# Shaping a nanobody against a SnoaL-like domain-containing protein

The target is a SnoaL-like domain-containing protein.

Target sequence: MSLYAKIKAAEDSRDVDAYLACLHDDFVFVRHQSGTEVTKAEWAPTVTAMMESSALEISKQRCLYENDDIMIEHQFMKFADGTSEAVLVVNHIKDGKIIRVETGATPIK

Starting nanobody: DVQLVESGGGLVQPGGSLRLSCAASESTFSDDIMAWYRQGPGEQRELVAVIFRSGGGYYADSVKGRFTISRDNAKNMVYLLMSNLRPEDTAVYYCNRFFYGPWGQGTQVTVSS

All structures and changes in binding described here are computed, and none has been measured.

## CDR3 and CDR2 around the target's Phe79

The starting nanobody is the baseline for the first design, F98Y/F99L. In the binder's CDR3, Phe98 rests against the target's Met50, Ala55 and Leu56, while Phe99 meets the target's Met50, Leu56, Met77 and Phe79.

The pair is predicted to diminish binding sharply and is dropped. The complex cannot be modelled reliably, so there are no new contacts to read. A hydroxyl may be unwelcome on this nonpolar surface, or leucine may fill it less well than a ring, but the two effects cannot be separated.

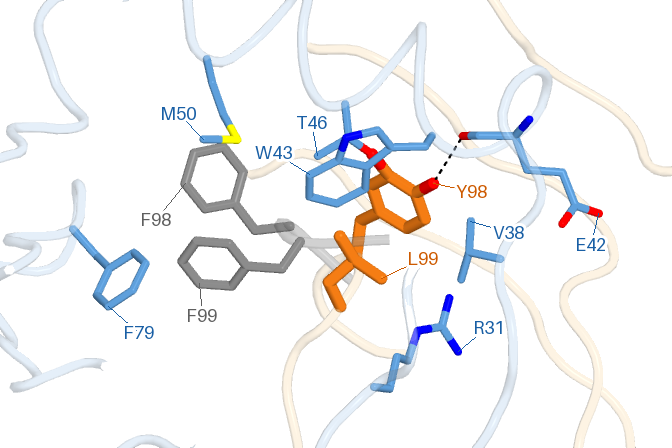
F98Y/F99L near the target's Trp43, Thr46, Met50 and Phe79, with old side chains in gray, new ones in orange and target residues in blue. Dashes in these pictures mark polar contacts in a single prediction; the discussion ignores those that don't recur across predictions.

In the binder's CDR2, V50F/F52Y replaces Val50, which only grazes the target's Ala55, and Phe52, which lies against the target's Phe79, Ala80 and Asp81.

Predicted binding is much weaker, and the baseline stays. Both new side chains keep the old partners, but the nanobody shifts, losing hydrogen bonds to the target's Thr36 and Ser54 backbone and contact with its Ala49. Extra bulk at binder position 50 could cause the shift, although either swap may contribute.

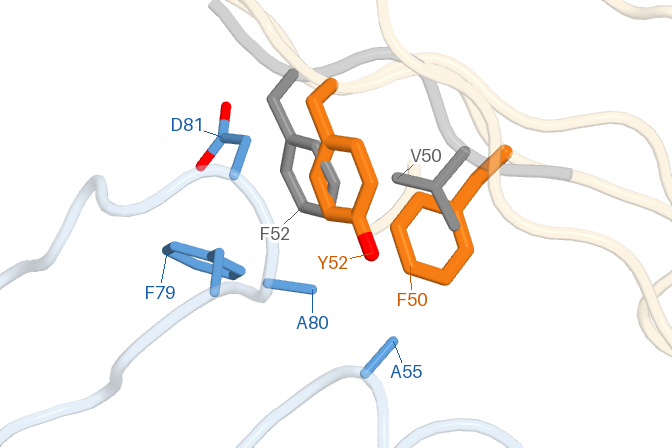
V50F/F52Y beside the target's Ala55, Phe79, Ala80 and Asp81.

## CDR1 and CDR2 at the target's Arg31 and Asp81

D32E lengthens the binder's Asp32, a CDR1 residue that forms a salt bridge with the target's Arg31.

This swap is predicted to boost binding, and it joins the baseline. Glu32 keeps the salt bridge. Elsewhere, the binder's Asp1 trades a hydrogen bond to target Thr36 for contact with target Arg31, and its Leu47 reaches target Ala49. Binder Tyr100 gives up its hydrogen bond to Arg31 and its contact with target Val38. The extra methylene probably lets the charges stay paired while the nanobody settles differently.

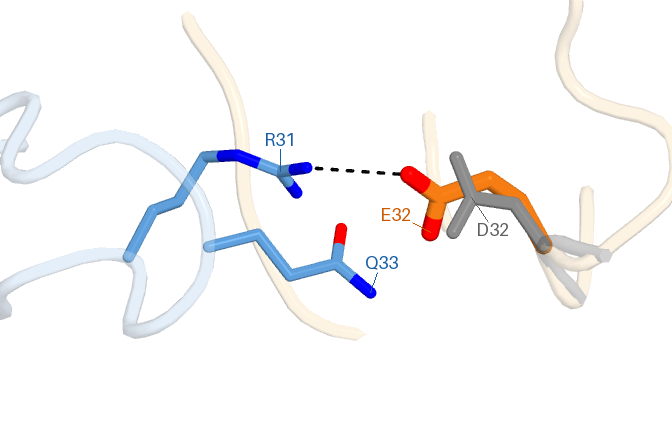
D32E with the target's Arg31 and Gln33.

The next design applies S54Q to the binder's Ser54, which hydrogen-bonds from CDR2 to the target's Asp81.

The result is far weaker predicted binding, so serine stays. Gln54 leans on the target's Thr83 and makes no bond to Asp81, while binder Tyr37 leaves target Ala49. Glutamine can donate hydrogen bonds too, but it may be too long for a partner that sits within a serine's reach.

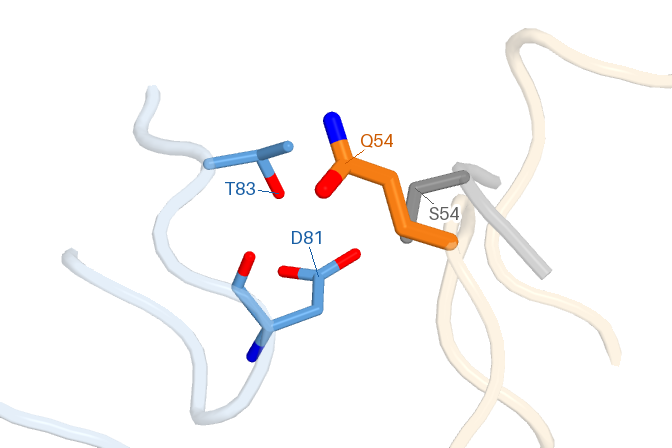
S54Q next to the target's Asp81 and Thr83.

E32S/I33V changes two neighbours in the binder's CDR1: Glu32, paired with the target's Arg31, and Ile33, which touches the target's Phe79.

Together they are predicted to diminish binding greatly, and neither is kept. No dependable arrangement of the complex emerges. Serine cannot make a salt bridge and valine offers less nonpolar surface than isoleucine, so either loss, or both, could be responsible.

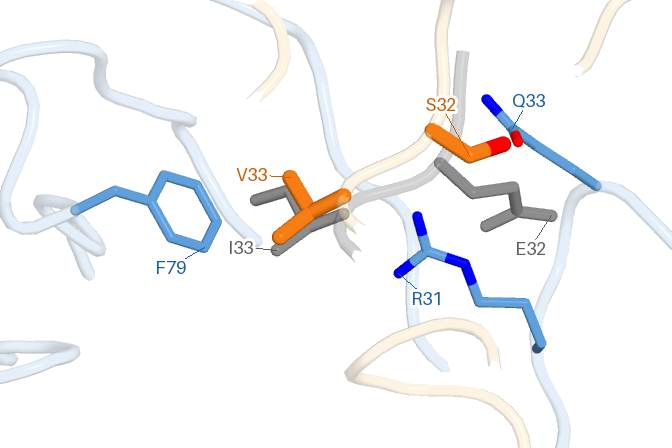
E32S/I33V with the target's Arg31, Gln33 and Phe79.

## The CDR3 loop and CDR2's Tyr58

G101V adds a side chain at the binder's Gly101, a CDR3 residue in only faint contact with the target's Arg31 and Val38.

Predicted binding is weaker, and glycine remains. Val101 does settle against target Val38, and other binder residues gain contacts with the target's Thr46, Ser53 and Phe79. However, the salt bridge from binder Glu32 to Arg31 disappears, as do contacts with the target's Pro45 and Ala55. Making room for valine seems to cost more than the added packing returns.

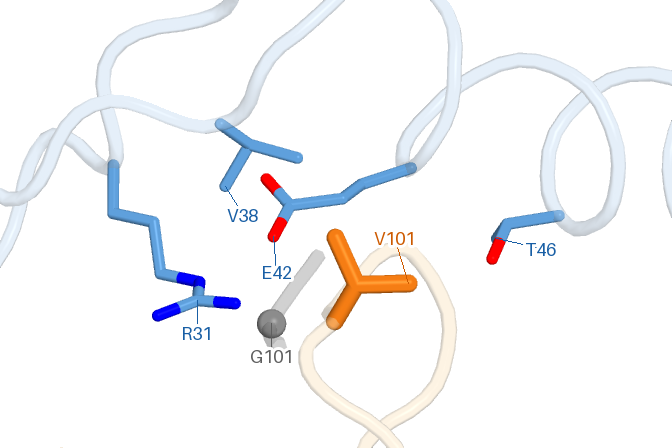
G101V among the target's Arg31, Val38, Glu42 and Thr46.

F98H acts on the binder's Phe98 alone, where it meets the target's Met50, Ala55 and Leu56.

The swap is predicted to diminish binding severely, leaving the baseline unchanged. The variant has no trustworthy bound structure, so the reason must be inferred from chemistry. Histidine is a flat ring too, but it is smaller, and its nitrogens need hydrogen-bond partners that these nonpolar side chains are poorly suited to supply.

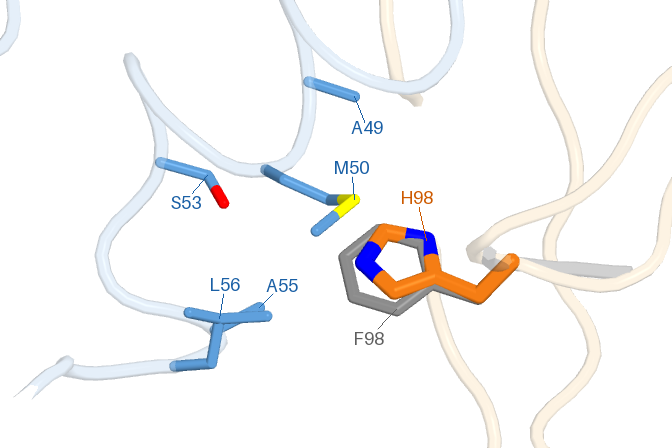
F98H, laid onto the baseline's pose, near the target's Ala49, Met50, Ala55 and Leu56.

In CDR2, Y58E replaces the binder's Tyr58, which lies along the target's Ser53, Ser54 and Ala55 and hydrogen-bonds to the backbone of that Ser54.

Much weaker binding is predicted, and the design is set aside. Glu58 makes a hydrogen bond to target Ser54, but the packing along the loop is gone, along with contacts to the target's Arg31 and Pro45 elsewhere. This suggests that a hydrogen bond cannot stand in for tyrosine's broad ring.

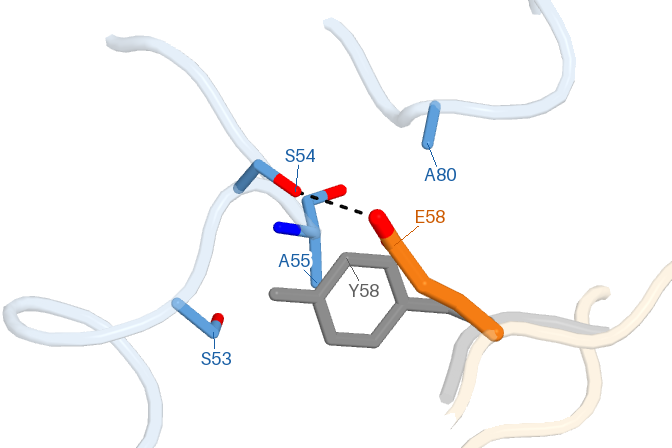
Y58E alongside the target's Ser53, Ser54, Ala55 and Ala80.

Y58I/F99H changes the same binder tyrosine together with binder Phe99, which sits against the target's Met50, Leu56, Met77 and Phe79.

Predicted binding is far weaker than the baseline's, so both original residues stay. The nanobody's placement is too uncertain to show contacts. Isoleucine lacks tyrosine's ring and hydroxyl, and histidine brings polarity to a hydrophobic cluster, so each swap is a plausible cause.

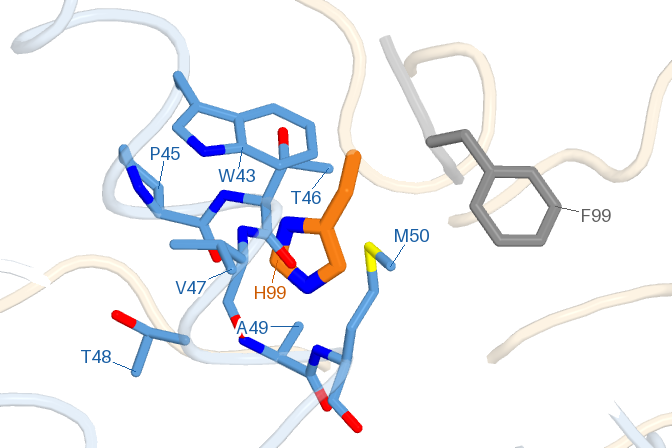
F99H, laid onto the baseline's pose, with target residues including Trp43, Thr46, Ala49 and Met50.

## Side chains facing the target's Trp43 and Phe79

F52Y/Y100V spans two binder loops. In the baseline, Phe52 of CDR2 touches the target's Ala55, Phe79, Ala80 and Asp81, and Tyr100 of CDR3 touches the target's Phe29, Arg31 and Trp43.

Predicted binding is stronger, and both swaps join D32E in the baseline. Tyr52 still covers the target's Phe79, Ala80 and Asp81 and now hydrogen-bonds to the backbone of its Ala55. Val100 stays against target Trp43, and the backbones of binder Val100 and Phe98 both bond to target Thr46. Binder Asp1 also regains its bond to target Thr36, though binder Phe99 loses target Met50.

The smaller valine may let CDR3 approach the target's helix while the new hydroxyl secures CDR2, but neither swap can be credited alone. F52Y also appears in the rejected V50F/F52Y, which shows why a pair's outcome is not a verdict on each member.

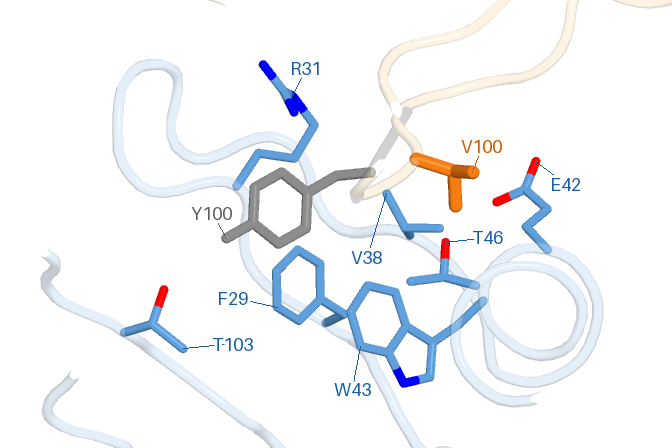
Y100V amid the target's Phe29, Arg31, Val38, Trp43 and Thr46.

I33W puts a double ring in place of the binder's Ile33, the CDR1 residue beside the target's Phe79.

It is predicted to diminish binding steeply and is not carried forward. Trp33 reaches the target's Glu85 as well as Phe79, but the backbone bond from binder Phe98 to target Thr46 breaks, and contacts with the target's Arg31 and Pro45 are lost. The large ring probably pushes other parts of the interface out of position.

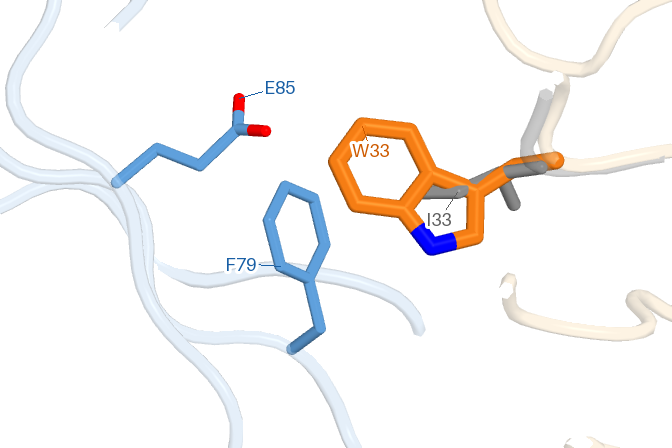
I33W by the target's Phe79 and Glu85.

## Around the target's Asp81, Glu85 and Ala55

S54E/R97Y alters the binder's Ser54, bonded to target Asp81, and its Arg97, a CDR3 residue that lies against target Arg31 despite their shared positive charge.

The design has much weaker predicted binding and is discarded. Tyr97 keeps contact with Arg31, but Glu54 hardly reaches the target's Asp81 and Thr83. Binder Asp1 also loses the salt bridge to Arg31 and the hydrogen bond to target Ser34 that it makes in this baseline. An acid near Asp81 may trade one repulsion for another, although the tyrosine's share is unknown.

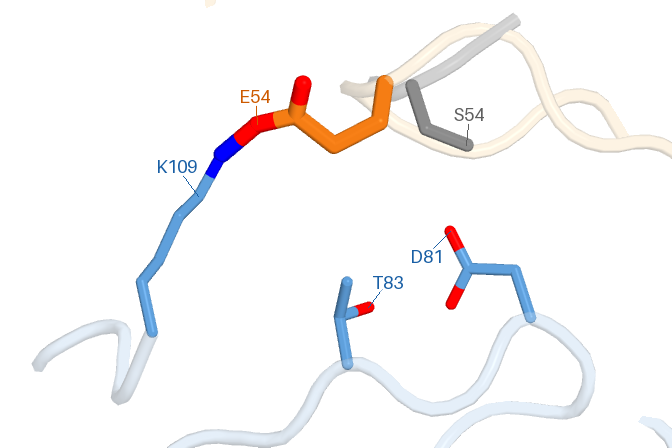
S54E with the target's Asp81, Thr83 and Lys109.

S54T adds a methyl group to the binder's Ser54 and keeps a hydroxyl facing its partner, target Asp81.

This is predicted to diminish binding, so the baseline holds. Thr54 touches Asp81 and bonds to it through both side chain and backbone. At target Thr46, binder Tyr37 gains a hydrogen bond while binder Val100 loses one. The contacts do not clearly explain the result, though the glutamine and glutamate designs also fit a preference for a very small residue here.

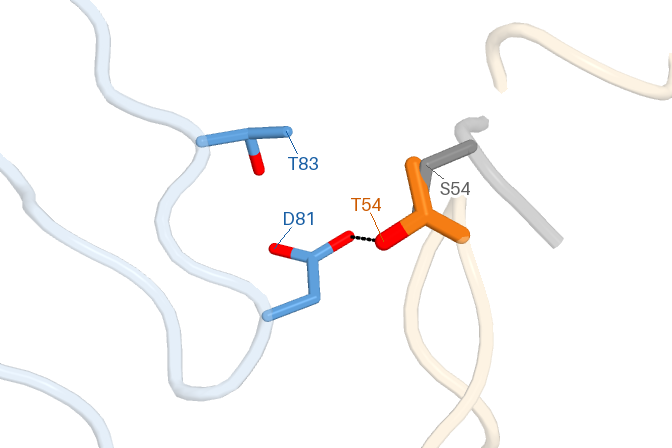
S54T beside the target's Asp81 and Thr83.

I33Y/G101L replaces the binder's Ile33, on target Phe79, and its Gly101, which skims the target's Arg31 and Val38.

Binding is predicted to be far weaker, and neither swap is adopted. Tyr33 keeps Phe79 and adds a hydrogen bond to target Glu85, while Leu101 only brushes Val38. Binder Asp1 comes away from the target's Arg31 and Ser34. Larger residues have been unfavorable at each position separately, so added bulk at either may be responsible.

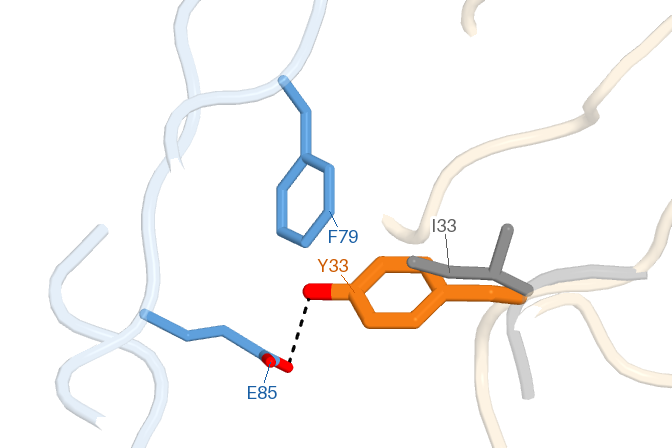
I33Y near the target's Phe79 and Glu85.

Y58H/F98N exchanges two binder rings. Tyr58 now covers the target's Ser53, Ser54, Ala55 and Ala80 and bonds to that loop's backbone. Phe98 touches the target's Ala49, Ala55 and Leu56, with its own backbone bonded to target Thr46.

The pair is predicted to diminish binding heavily, and the baseline stands. His58 retains much of the packing but not the hydrogen bond, and Asn98 leaves its nonpolar patch for target Arg31, which binder Asp1 releases. Either swap could matter, since the single swaps at both positions also suggest a need for large, mostly nonpolar rings.

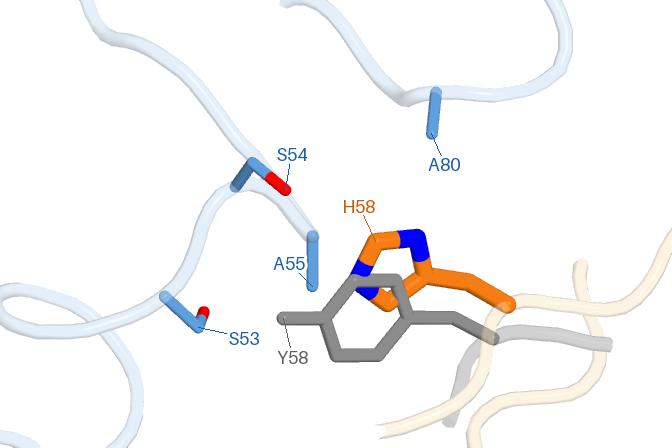
Y58H against the target's Ser53, Ser54, Ala55 and Ala80.

## CDR3 beside the target's Arg31 and Val38

R97E/G101H reverses the charge of the binder's Arg97, next to target Arg31, and replaces its Gly101, which lightly touches the target's Arg31 and Val38.

Predicted binding comes out weaker, and both swaps are left behind. Glu97 forms a salt bridge with Arg31, whereas His101 finds no lasting partner. Binder Asp1 loses its packing against Arg31 and its bond to target Ser34, and binder Tyr37 leaves target Pro45. The cost of replacing glycine may mask a useful charge pair, but R97E is not tested alone.

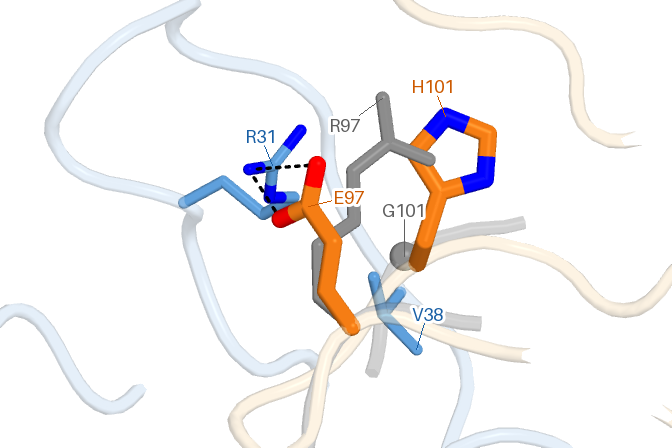
R97E/G101H with the target's Arg31 and Val38.

G101M places a long, flexible side chain at that same binder glycine, on the fringe of the target's Arg31 and Val38.

The swap is predicted to diminish binding sharply and is not kept. Met101 makes no more than glancing contact with those residues. Other binder residues gain contacts with the target's Met50 and Val38, but binder Asp1 and Tyr37 suffer the same losses as in the previous design. Glycine's value probably lies in the loop shape or close approach it allows.

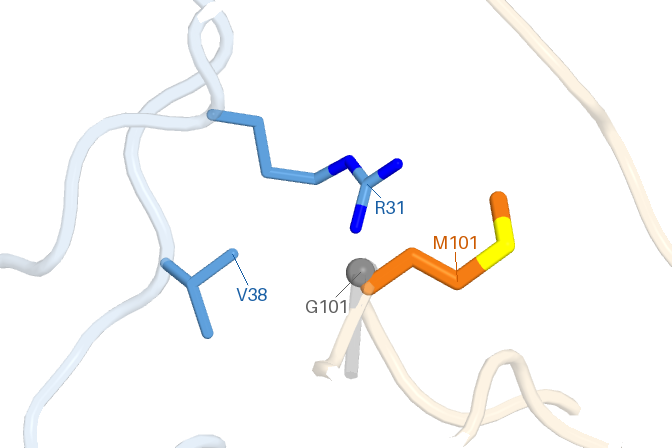
G101M near the target's Arg31 and Val38.

## The whole interface

The best design is D32E/F52Y/Y100V. Its predicted binding is much stronger than the starting nanobody's, and its interface is modelled with confidence.

Final nanobody: DVQLVESGGGLVQPGGSLRLSCAASESTFSDEIMAWYRQGPGEQRELVAVIYRSGGGYYADSVKGRFTISRDNAKNMVYLLMSNLRPEDTAVYYCNRFFVGPWGQGTQVTVSS

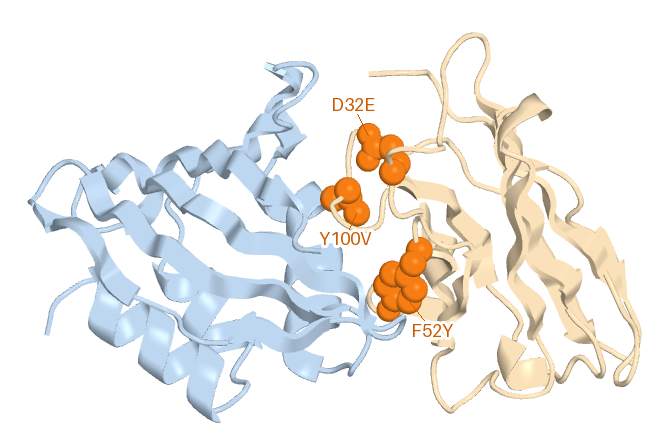
The final complex, with the target in pale blue, the binder in pale orange and the D32E/F52Y/Y100V side chains as orange spheres.

The predictions favor a binder with an aromatic core. Binder Phe98 and Phe99 cover the nonpolar surface formed by the target's Ala49, Ala55, Leu56, Met77 and Phe79. Tyrosines at binder positions 52 and 58 combine ring packing with hydrogen bonds to the target's backbone. Modest aliphatic side chains suit the flanks, with binder Ile33 on target Phe79 and, at least alongside Tyr52, binder Val100 on target Trp43.

Among polar contacts, the predictions favor a matched reach: glutamate at binder position 32 for target Arg31, and serine at binder position 54 for target Asp81. Salt bridges from binder Asp1 to target Arg31 and from binder Arg53 to target Glu85 are also present, though no swap tests them directly.

They disfavor smaller or more polar replacements for the binder's rings at 58, 98 and, on the evidence of paired swaps only, 99. They also disfavor bulky rings at 33, the larger residues tried at 54, and every side chain tried in place of Gly101. On this target, a new local contact often comes with losses elsewhere, so the favored swaps are those that suit the interface as a whole.